# Antibody variants against a Rieske domain-containing protein from Methanosarcina

The target was a Rieske domain-containing protein from Methanosarcina, and the sequence used may represent a single domain of it. The site consisted mostly of loops, together with a short stretch of strand, and presented a mixture of charged, polar and nonpolar side chains.

Target sequence: MVGKMSSEKVPEKGSNPDFEPPWFYAADENSLKEGKLLHVEPGGRNVLLLKTEGEIHAFTNICPHARCPMDRGRLEEFTLTCLCHGRRFDVRTGECLNDSLQLKRYKWKLEGGKIGVKIE

Starting antibody Fv: VH: EVQLVQSGAEVKKPGESLKISCKGSGYTSTNPLIGWVRQMPGKGLEWMGLINIKRSYTEYSPSFQGQVTISADKSITTAYLQWSSLKASDTAMYYCARPSSGHGRGLDSWGQGTLVTVSS VL: DIVMTQTPLSSPVTLGQPASISCRSSQSLDGDFDGAYLSWLQQRPGQPPRLLIYEASVRHSGVPDRFSGSGAGTDFTLKISRVEAEDVGVYYCMQTLQFPRTFGGGTKVEIK

Backbone model:
Amino acid sequence: MVGKMSSEKVPEKGSNPDFEPPWFYAADENSLKEGKLLHVEPGGRNVLLLKTEGEIHAFTNICPHARCPMDRGRLEEFTLTCLCHGRRFDVRTGECLNDSLQLKRYKWKLEGGKIGVKIE
Amino acid sequence: EVQLVQSGAEVKKPGESLKISCKGSGYTSTNPLIGWVRQMPGKGLEWMGLINIKRSYTEYSPSFQGQVTISADKSITTAYLQWSSLKASDTAMYYCARPSSGHGRGLDSWGQGTLVTVSS
Amino acid sequence: DIVMTQTPLSSPVTLGQPASISCRSSQSLDGDFDGAYLSWLQQRPGQPPRLLIYEASVRHSGVPDRFSGSGAGTDFTLKISRVEAEDVGVYYCMQTLQFPRTFGGGTKVEIK
């Protein structure tokens, strides 16, 4: 057995021992409600979490059109609309429906009721 | 490279229906958009709307909403512009065009145009 | 809708001399970091339009360097440093910031 004090690690403010780089704590699973948009900053990155039809999705919170915050948008089933200039994205792929743009997707995972996001 | 080939010129009478086509080659999943532009005789360009062929998503300029139908058959990478009842005022050149990838760029590929003449 | 206004309506030019076309928008076309959402199109007689300039100042592939675009905010300019016979046609600005996309009214460049 390794004699290191790994079980006695004191969490730093804002850190979570369930996640190690490249994974970062983003939110508690129960804080993400169906149909809601949640801006989080795992690893200092602006990330949007959302839940629709029971599925979690993670994207950049920065609209690729004009950098408007995506969490101020509108979610209708699988369509996320940036309300600044009306760009619409399919949340299952990140593809823009009405322009040739891509909303950057992030990988995520659940660990002990917490959502981690992969930042590389 | 993307090429857009439109169906041939049409001479029609008022009240007749019409469906014209725009077939893309070199289509990629990253740019599934086809837009339609009207140019009345001796006049400038007017944006009519677009279709996302991959998602079957259609968007119309307000002045064309309810006046035409934009549709597609993605199995043959073809977009359509359709009238249920033509008017003499529909006489125009109709172009299809594709937005360039990313960042709201301009229309980097254009079809050769389909001249529609509606007269009694 | 964003209204796009072009001047002049017609620009007769002596071969080899410069031409300058203005486009004004009813609201700013600037992006936060990506530049302006303005394109210039050329339509030669009897031909479909083609893209010349995008993002206000970036030449599209294959466009000669005698074409240049400039401007920001609501005021944009297309310049042709030395007009050639093949440059005859109508030039349109187009905004791509928001829907519906809108065009300017066009500027006819012709040889005098």

Everything said here about structure and binding was drawn from computational predictions, not from measurements. Residues are numbered sequentially along each chain, not by an antibody numbering scheme. Each variant was compared with the reference, the best design up to that point, which was initially the starting antibody.

(1) Light-chain Gly31→Asn, in CDR-L1, was predicted to be beneficial. The starting antibody could not be placed reliably on the target, whereas the variant adopted a defined pose in which Asn31 just grazed target Ala66. So slight a contact hardly explained the gain. Asparagine allows less backbone freedom than glycine and may have steadied the loop. The variant became the reference.

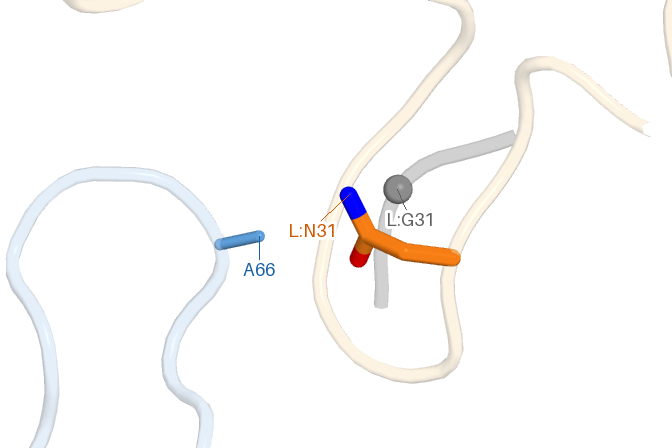
Light-chain Gly31→Asn near target Ala66, with the previous binder overlaid on the new pose, the old side chain in gray, the new one in orange and the target in blue. In every panel, a dashed line is a polar contact in that particular model; the description keeps to bonds found in a majority of the models.

(2) Heavy-chain Leu33→Val, in CDR-H1, left computed binding about the same. Leucine lay against target Asn98, Asp99 and Ser100, while the shorter valine kept Asn98 and Asp99 but no longer reached Ser100. The Ser100 contact therefore appeared to contribute little. Leucine was retained.

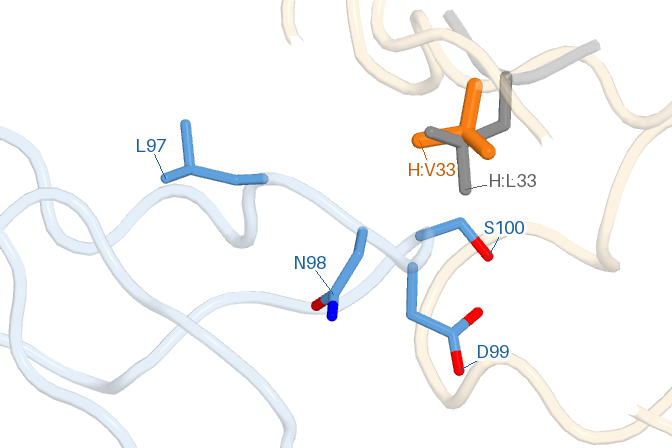
Heavy-chain Leu33→Val with target Leu97, Asn98, Asp99 and Ser100.

(3) With heavy-chain Asn52→Val, in CDR-H2, computed binding went down sharply. Asparagine had hydrogen-bonded to the backbone of target Cys96 and Leu97 and rested against that leucine; with valine, no reliable complex was predicted. Valine is similar in size but branched and nonpolar, so its side chain cannot pair with exposed backbone groups. The amide probably helped anchor CDR-H2 to this target loop, and the change was discarded.

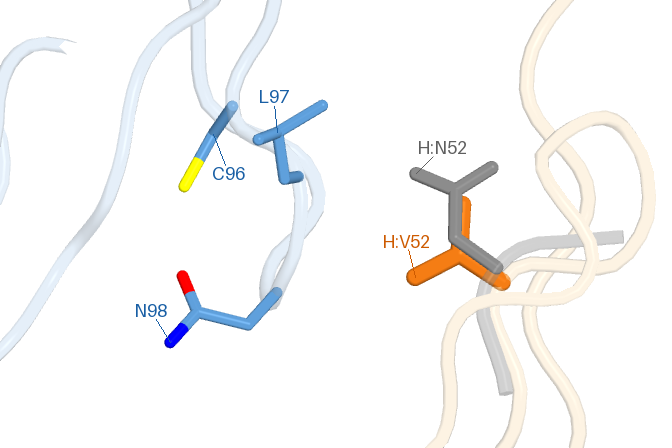
Heavy-chain Asn52→Val with target Cys96, Leu97 and Asn98.

(4) Heavy-chain Ser101→Asn, in CDR-H3, was predicted to be neutral. Both side chains made only glancing contact with target Ser100, so the larger amide found no new partner. Nearby, heavy-chain His103 gained a hydrogen bond to the backbone of target Pro64, without evident benefit. The reference was unchanged.

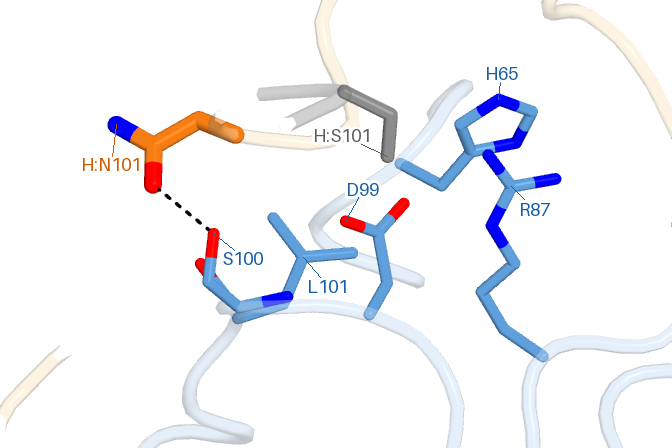
Heavy-chain Ser101→Asn with target His65, Arg87, Asp99, Ser100 and Leu101.

(5) Computed binding held steady after light-chain Asp34→Glu, in CDR-L1. Aspartate had brushed target Arg67, while glutamate, with the same charge on a longer side chain, made no persistent contact with the target. Light-chain Asp32 came to lie against that arginine instead. Position 34 seemed peripheral to the interface, and aspartate was kept.

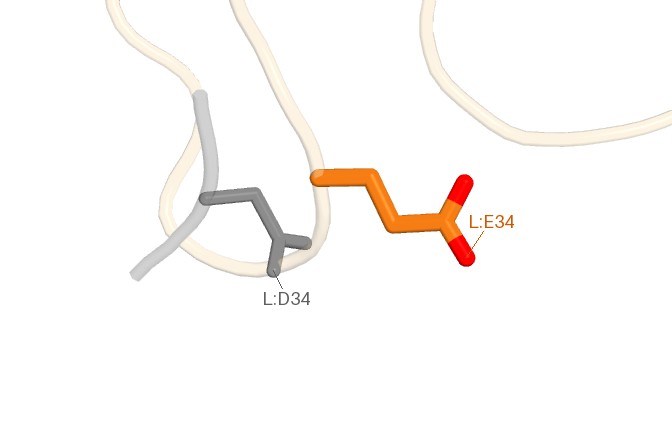
Light-chain Asp34→Glu, with the previous binder overlaid on the new pose and no target residue near enough to be drawn.

(6) Heavy-chain Leu50→Ile, in CDR-H2, had no appreciable effect on computed binding. Leucine sat against target Asn98, which isoleucine, branching closer to the backbone, only skimmed. Looser packing was apparently tolerated here, at least with a nonpolar side chain of equal size. The change was not carried forward.

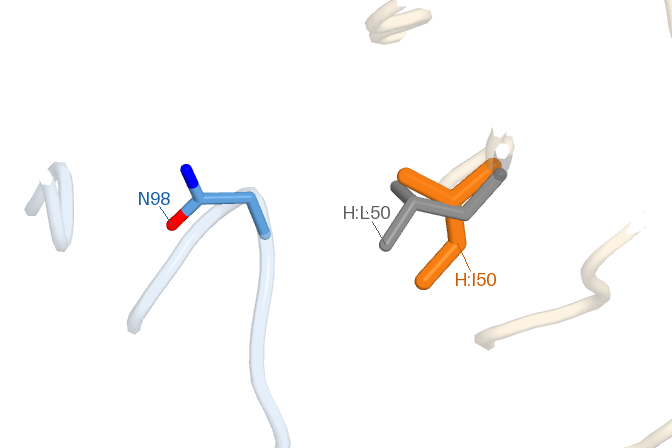
Heavy-chain Leu50→Ile with target Asn98.

(7) For heavy-chain Gly102→Ser, in CDR-H3, the predicted effect was neutral. Glycine had been in marginal contact with target Leu101, and serine had no lasting target partner. Heavy-chain Asn31 gained a hydrogen bond to target Ser100. The loop seemed to accommodate a small side chain without profiting from it, and the reference stood.

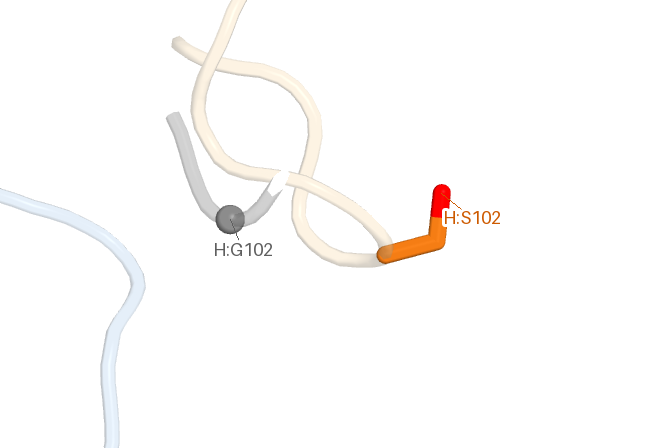
Heavy-chain Gly102→Ser, with the previous binder overlaid on the new pose and no target residue within drawing range.

(8) Heavy-chain Ser101→Asp left computed binding essentially unchanged. Like serine and asparagine, aspartate only grazed target Ser100. Elsewhere, heavy-chain Asn31 gained a hydrogen bond to the backbone of target Cys96, heavy-chain Glu59 met target Asn98, and light-chain Asp32 met target Arg67, but these additions brought no clear advantage. Position 101 appeared indifferent among the small polar residues tried, charged or not, and serine stayed.

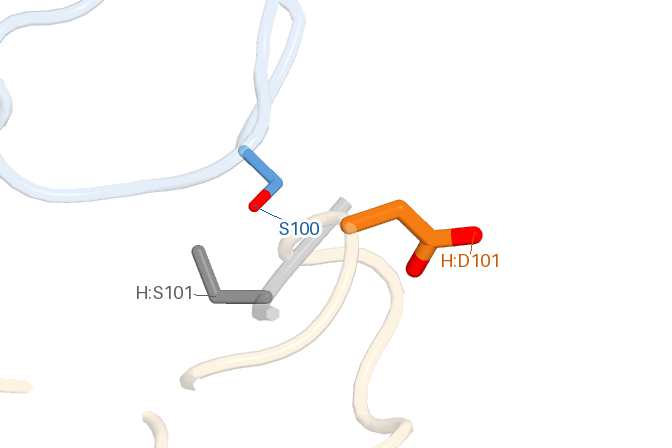
Heavy-chain Ser101→Asp near target Ser100, with the previous binder overlaid on the new pose.

(9) Computed binding went up greatly with light-chain Tyr37→Asp, in CDR-L1. Tyrosine had leaned on target His65 and hydrogen-bonded to its backbone, whereas aspartate hydrogen-bonded to the histidine side chain. Neighboring contacts also shifted. Light-chain Asn31 now bonded to the backbone of target His65 and settled against target Ala66, and heavy-chain His103 bonded to the backbone of target Pro64. Heavy-chain Leu33 lost its packing against target Ser100, and the backbone of light-chain Leu97 lost its bond to target His65. A carboxylate is a good acceptor for a histidine ring NH, and removing the bulky tyrosine may also have let CDR-L1 fit this target loop more closely. The variant became the reference.

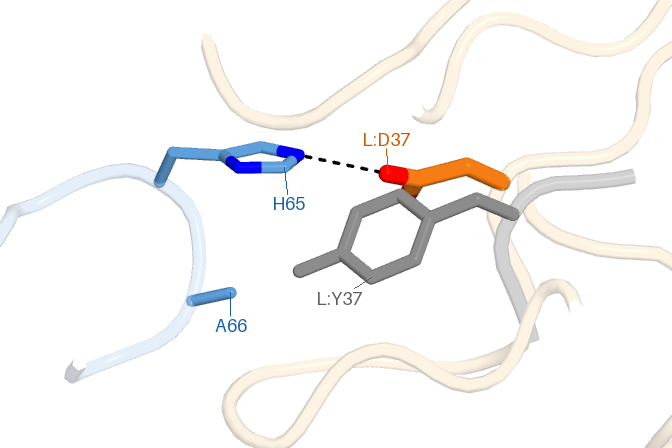
Light-chain Tyr37→Asp with target His65 and Ala66.

(10) Heavy-chain Tyr57→Thr, in CDR-H2, was predicted to be deleterious. Tyrosine had hydrogen-bonded to target Arg88 and spread across target Arg88, Leu97 and Asn98, while threonine scarcely reached Leu97. Heavy-chain Asn52 also lost its packing against that leucine, and heavy-chain His103 its bond to the target Pro64 backbone. A new salt bridge between heavy-chain Glu59 and target Arg88 apparently could not make up for the surface that the ring had covered. Tyrosine was retained.

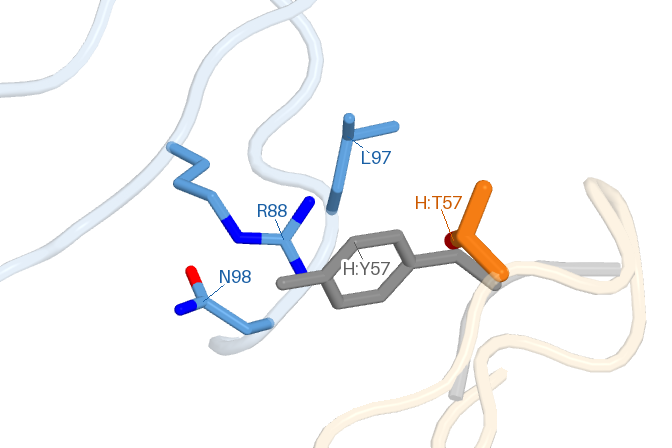
Heavy-chain Tyr57→Thr with target Arg88, Leu97 and Asn98.

(11) Light-chain Leu97→Lys, in CDR-L3, sent computed binding steeply down. Lysine preserved leucine's packing against target His85 and its backbone hydrogen bond to target Arg87, and added both kinds of contact with target His65. Heavy-chain Asn31 gained a hydrogen bond to target Ser100, and light-chain Asp32 a salt bridge with target Arg67. Against this, heavy-chain Leu33 and Asn52 lost their packing with target Asn98 and Leu97, respectively, and heavy-chain His103 lost its bond to the target Pro64 backbone. These mixed shifts did not account for so large a drop. One possibility is that a positive charge was poorly accommodated beside the target's histidines and Arg87. The change was rejected.

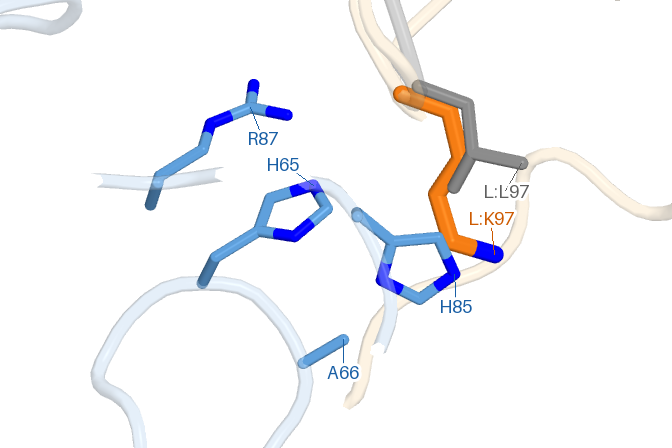
Light-chain Leu97→Lys with target His65, Ala66, His85 and Arg87.

(12) With heavy-chain Arg55→Tyr, in CDR-H2, computed binding went up. Arginine had formed a hydrogen bond to target Thr93 and a salt bridge with target Glu95, and had rested on target Leu97. Tyrosine kept the Thr93 and Leu97 contacts, replaced the salt bridge with a hydrogen bond, and added packing against target Asp90 and Glu95. Broader coverage by a rigid ring that could still form hydrogen bonds probably outweighed the lost charge pair. The gain came even though heavy-chain His103 and light-chain Asn31 lost their bonds to the backbone of target Pro64 and His65, respectively. The variant became the reference.

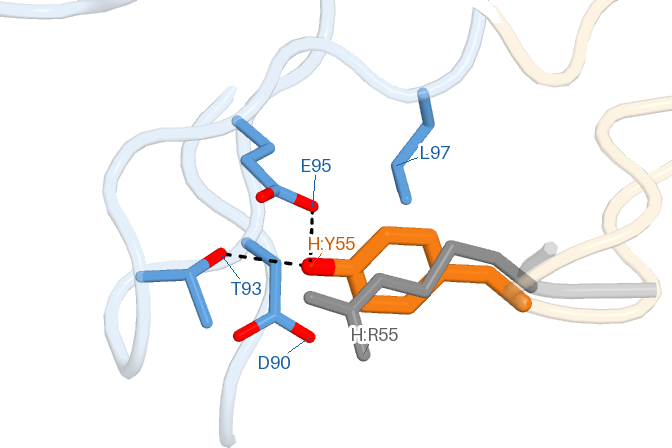
Heavy-chain Arg55→Tyr with target Asp90, Thr93, Glu95 and Leu97.

(13) Heavy-chain Tyr57→Ile lowered computed binding. Isoleucine still lay against target Leu97, but gave up tyrosine's hydrogen bond to target Arg88 and its packing with Arg88 and Asn98. Heavy-chain Glu59 again paired with that arginine without offsetting the loss. Nonpolar contact with the target leucine alone seemed insufficient, and the reference was kept.

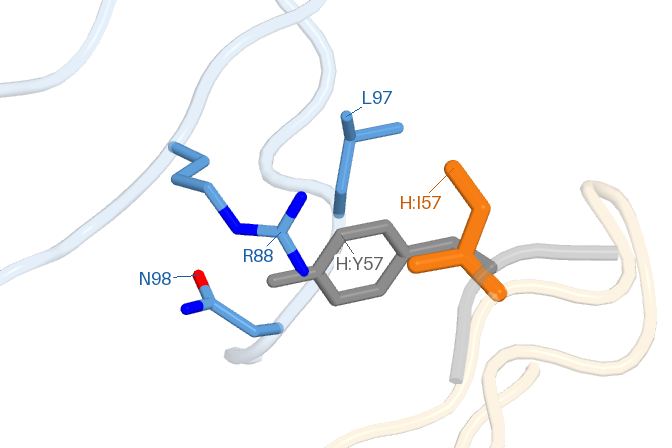
Heavy-chain Tyr57→Ile with target Arg88, Leu97 and Asn98.

(14) The predicted effect of heavy-chain Tyr57→Leu was deleterious. Of tyrosine's partners, leucine retained only target Leu97, and the salt bridge between heavy-chain Glu59 and target Arg88 reappeared. Heavy-chain Tyr55 gained a hydrogen bond to target Asp90 but lost its packing against target Glu95. Together with threonine and isoleucine, this result suggested that the position depended on tyrosine's reach, although the contributions of ring and hydroxyl were not separated. Tyrosine remained.

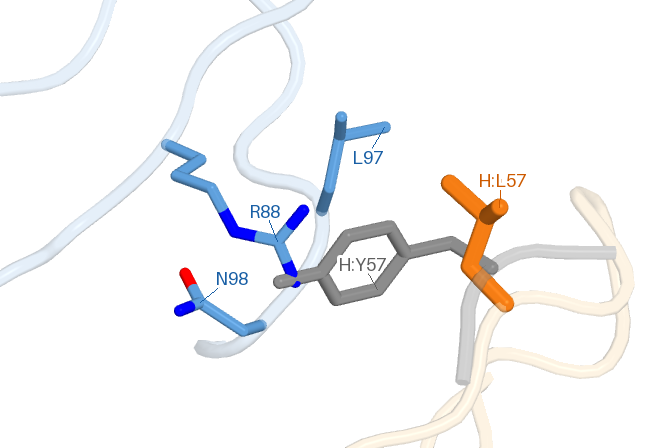
Heavy-chain Tyr57→Leu with target Arg88, Leu97 and Asn98.

(15) Light-chain Leu97→Ile was predicted to be neutral. Isoleucine reproduced both the packing against target His85 and the backbone hydrogen bond to target Arg87. Set beside the lysine variant, this implied that an uncharged, nonpolar side chain of about this size mattered more than its exact branching. The reference was unchanged.

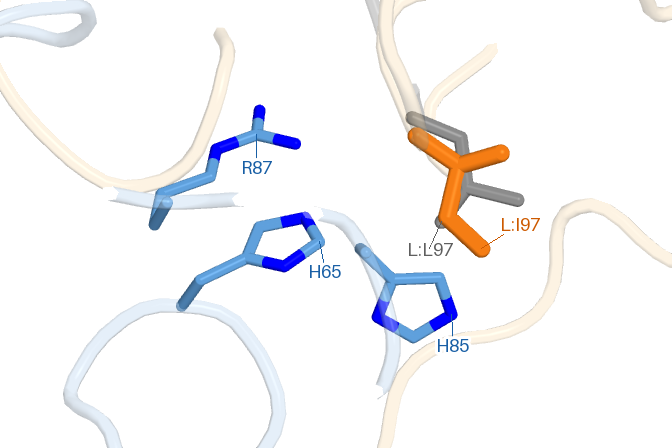
Light-chain Leu97→Ile with target His65, His85 and Arg87.

The best design overall was variant 12, which combined light-chain Gly31→Asn, light-chain Tyr37→Asp and heavy-chain Arg55→Tyr. Its computed binding was far above that of the starting antibody, and its interface was predicted with moderate confidence.

Final sequence: VH: EVQLVQSGAEVKKPGESLKISCKGSGYTSTNPLIGWVRQMPGKGLEWMGLINIKYSYTEYSPSFQGQVTISADKSITTAYLQWSSLKASDTAMYYCARPSSGHGRGLDSWGQGTLVTVSS VL: DIVMTQTPLSSPVTLGQPASISCRSSQSLDNDFDGADLSWLQQRPGQPPRLLIYEASVRHSGVPDRFSGSGAGTDFTLKISRVEAEDVGVYYCMQTLQFPRTFGGGTKVEIK

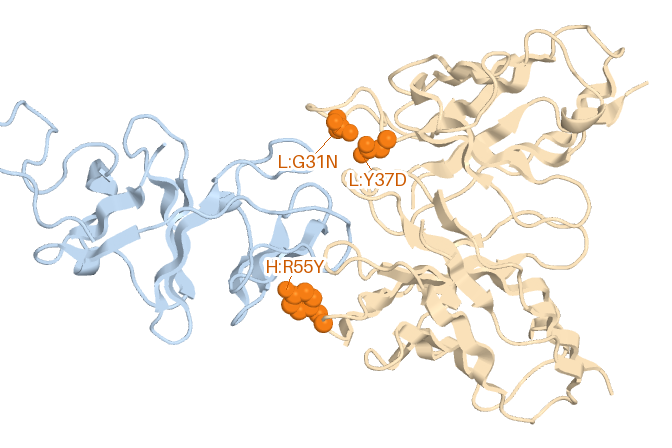
The whole final complex, with the target in pale blue, the binder in pale orange and the side chains that differ from the start as orange spheres.

The predictions favored a binder that engaged the target from Arg88 to Asn98 mainly through CDR-H2. At heavy-chain position 52 they favored a small amide able to bond to the target backbone, and at 55 and 57 tyrosines, which combined broad packing around target Leu97 with hydrogen bonds to polar neighbors. Heavy-chain positions 33 and 50 each accepted a similar aliphatic residue beside target Asn98. Heavy-chain Lys54 paired with target Glu95 and heavy-chain Glu59 bonded to target Asn98, though neither was varied.

On the light chain, the predictions favored aspartate at 37 as a short acceptor for target His65, asparagine over glycine at 31, and leucine or isoleucine at 97 against target His85. Other modelled contacts were not tested by substitution, including light-chain Phe33 along target Pro64 to Arg67, light-chain Phe99 against target Arg87 and Asn98, and the salt bridge from light-chain Arg101 to target Asp99.

The predictions disfavored valine at heavy-chain 52, smaller nonaromatic residues at heavy-chain 57 and lysine at light-chain 97. Modest changes at the interface margin, at heavy-chain 101 and 102 or light-chain 34, offered no clear gain. Extra hydrogen bonds and salt bridges were by themselves a poor guide, and computed binding appeared to depend more on how well the central side chains suited the target in shape and polarity.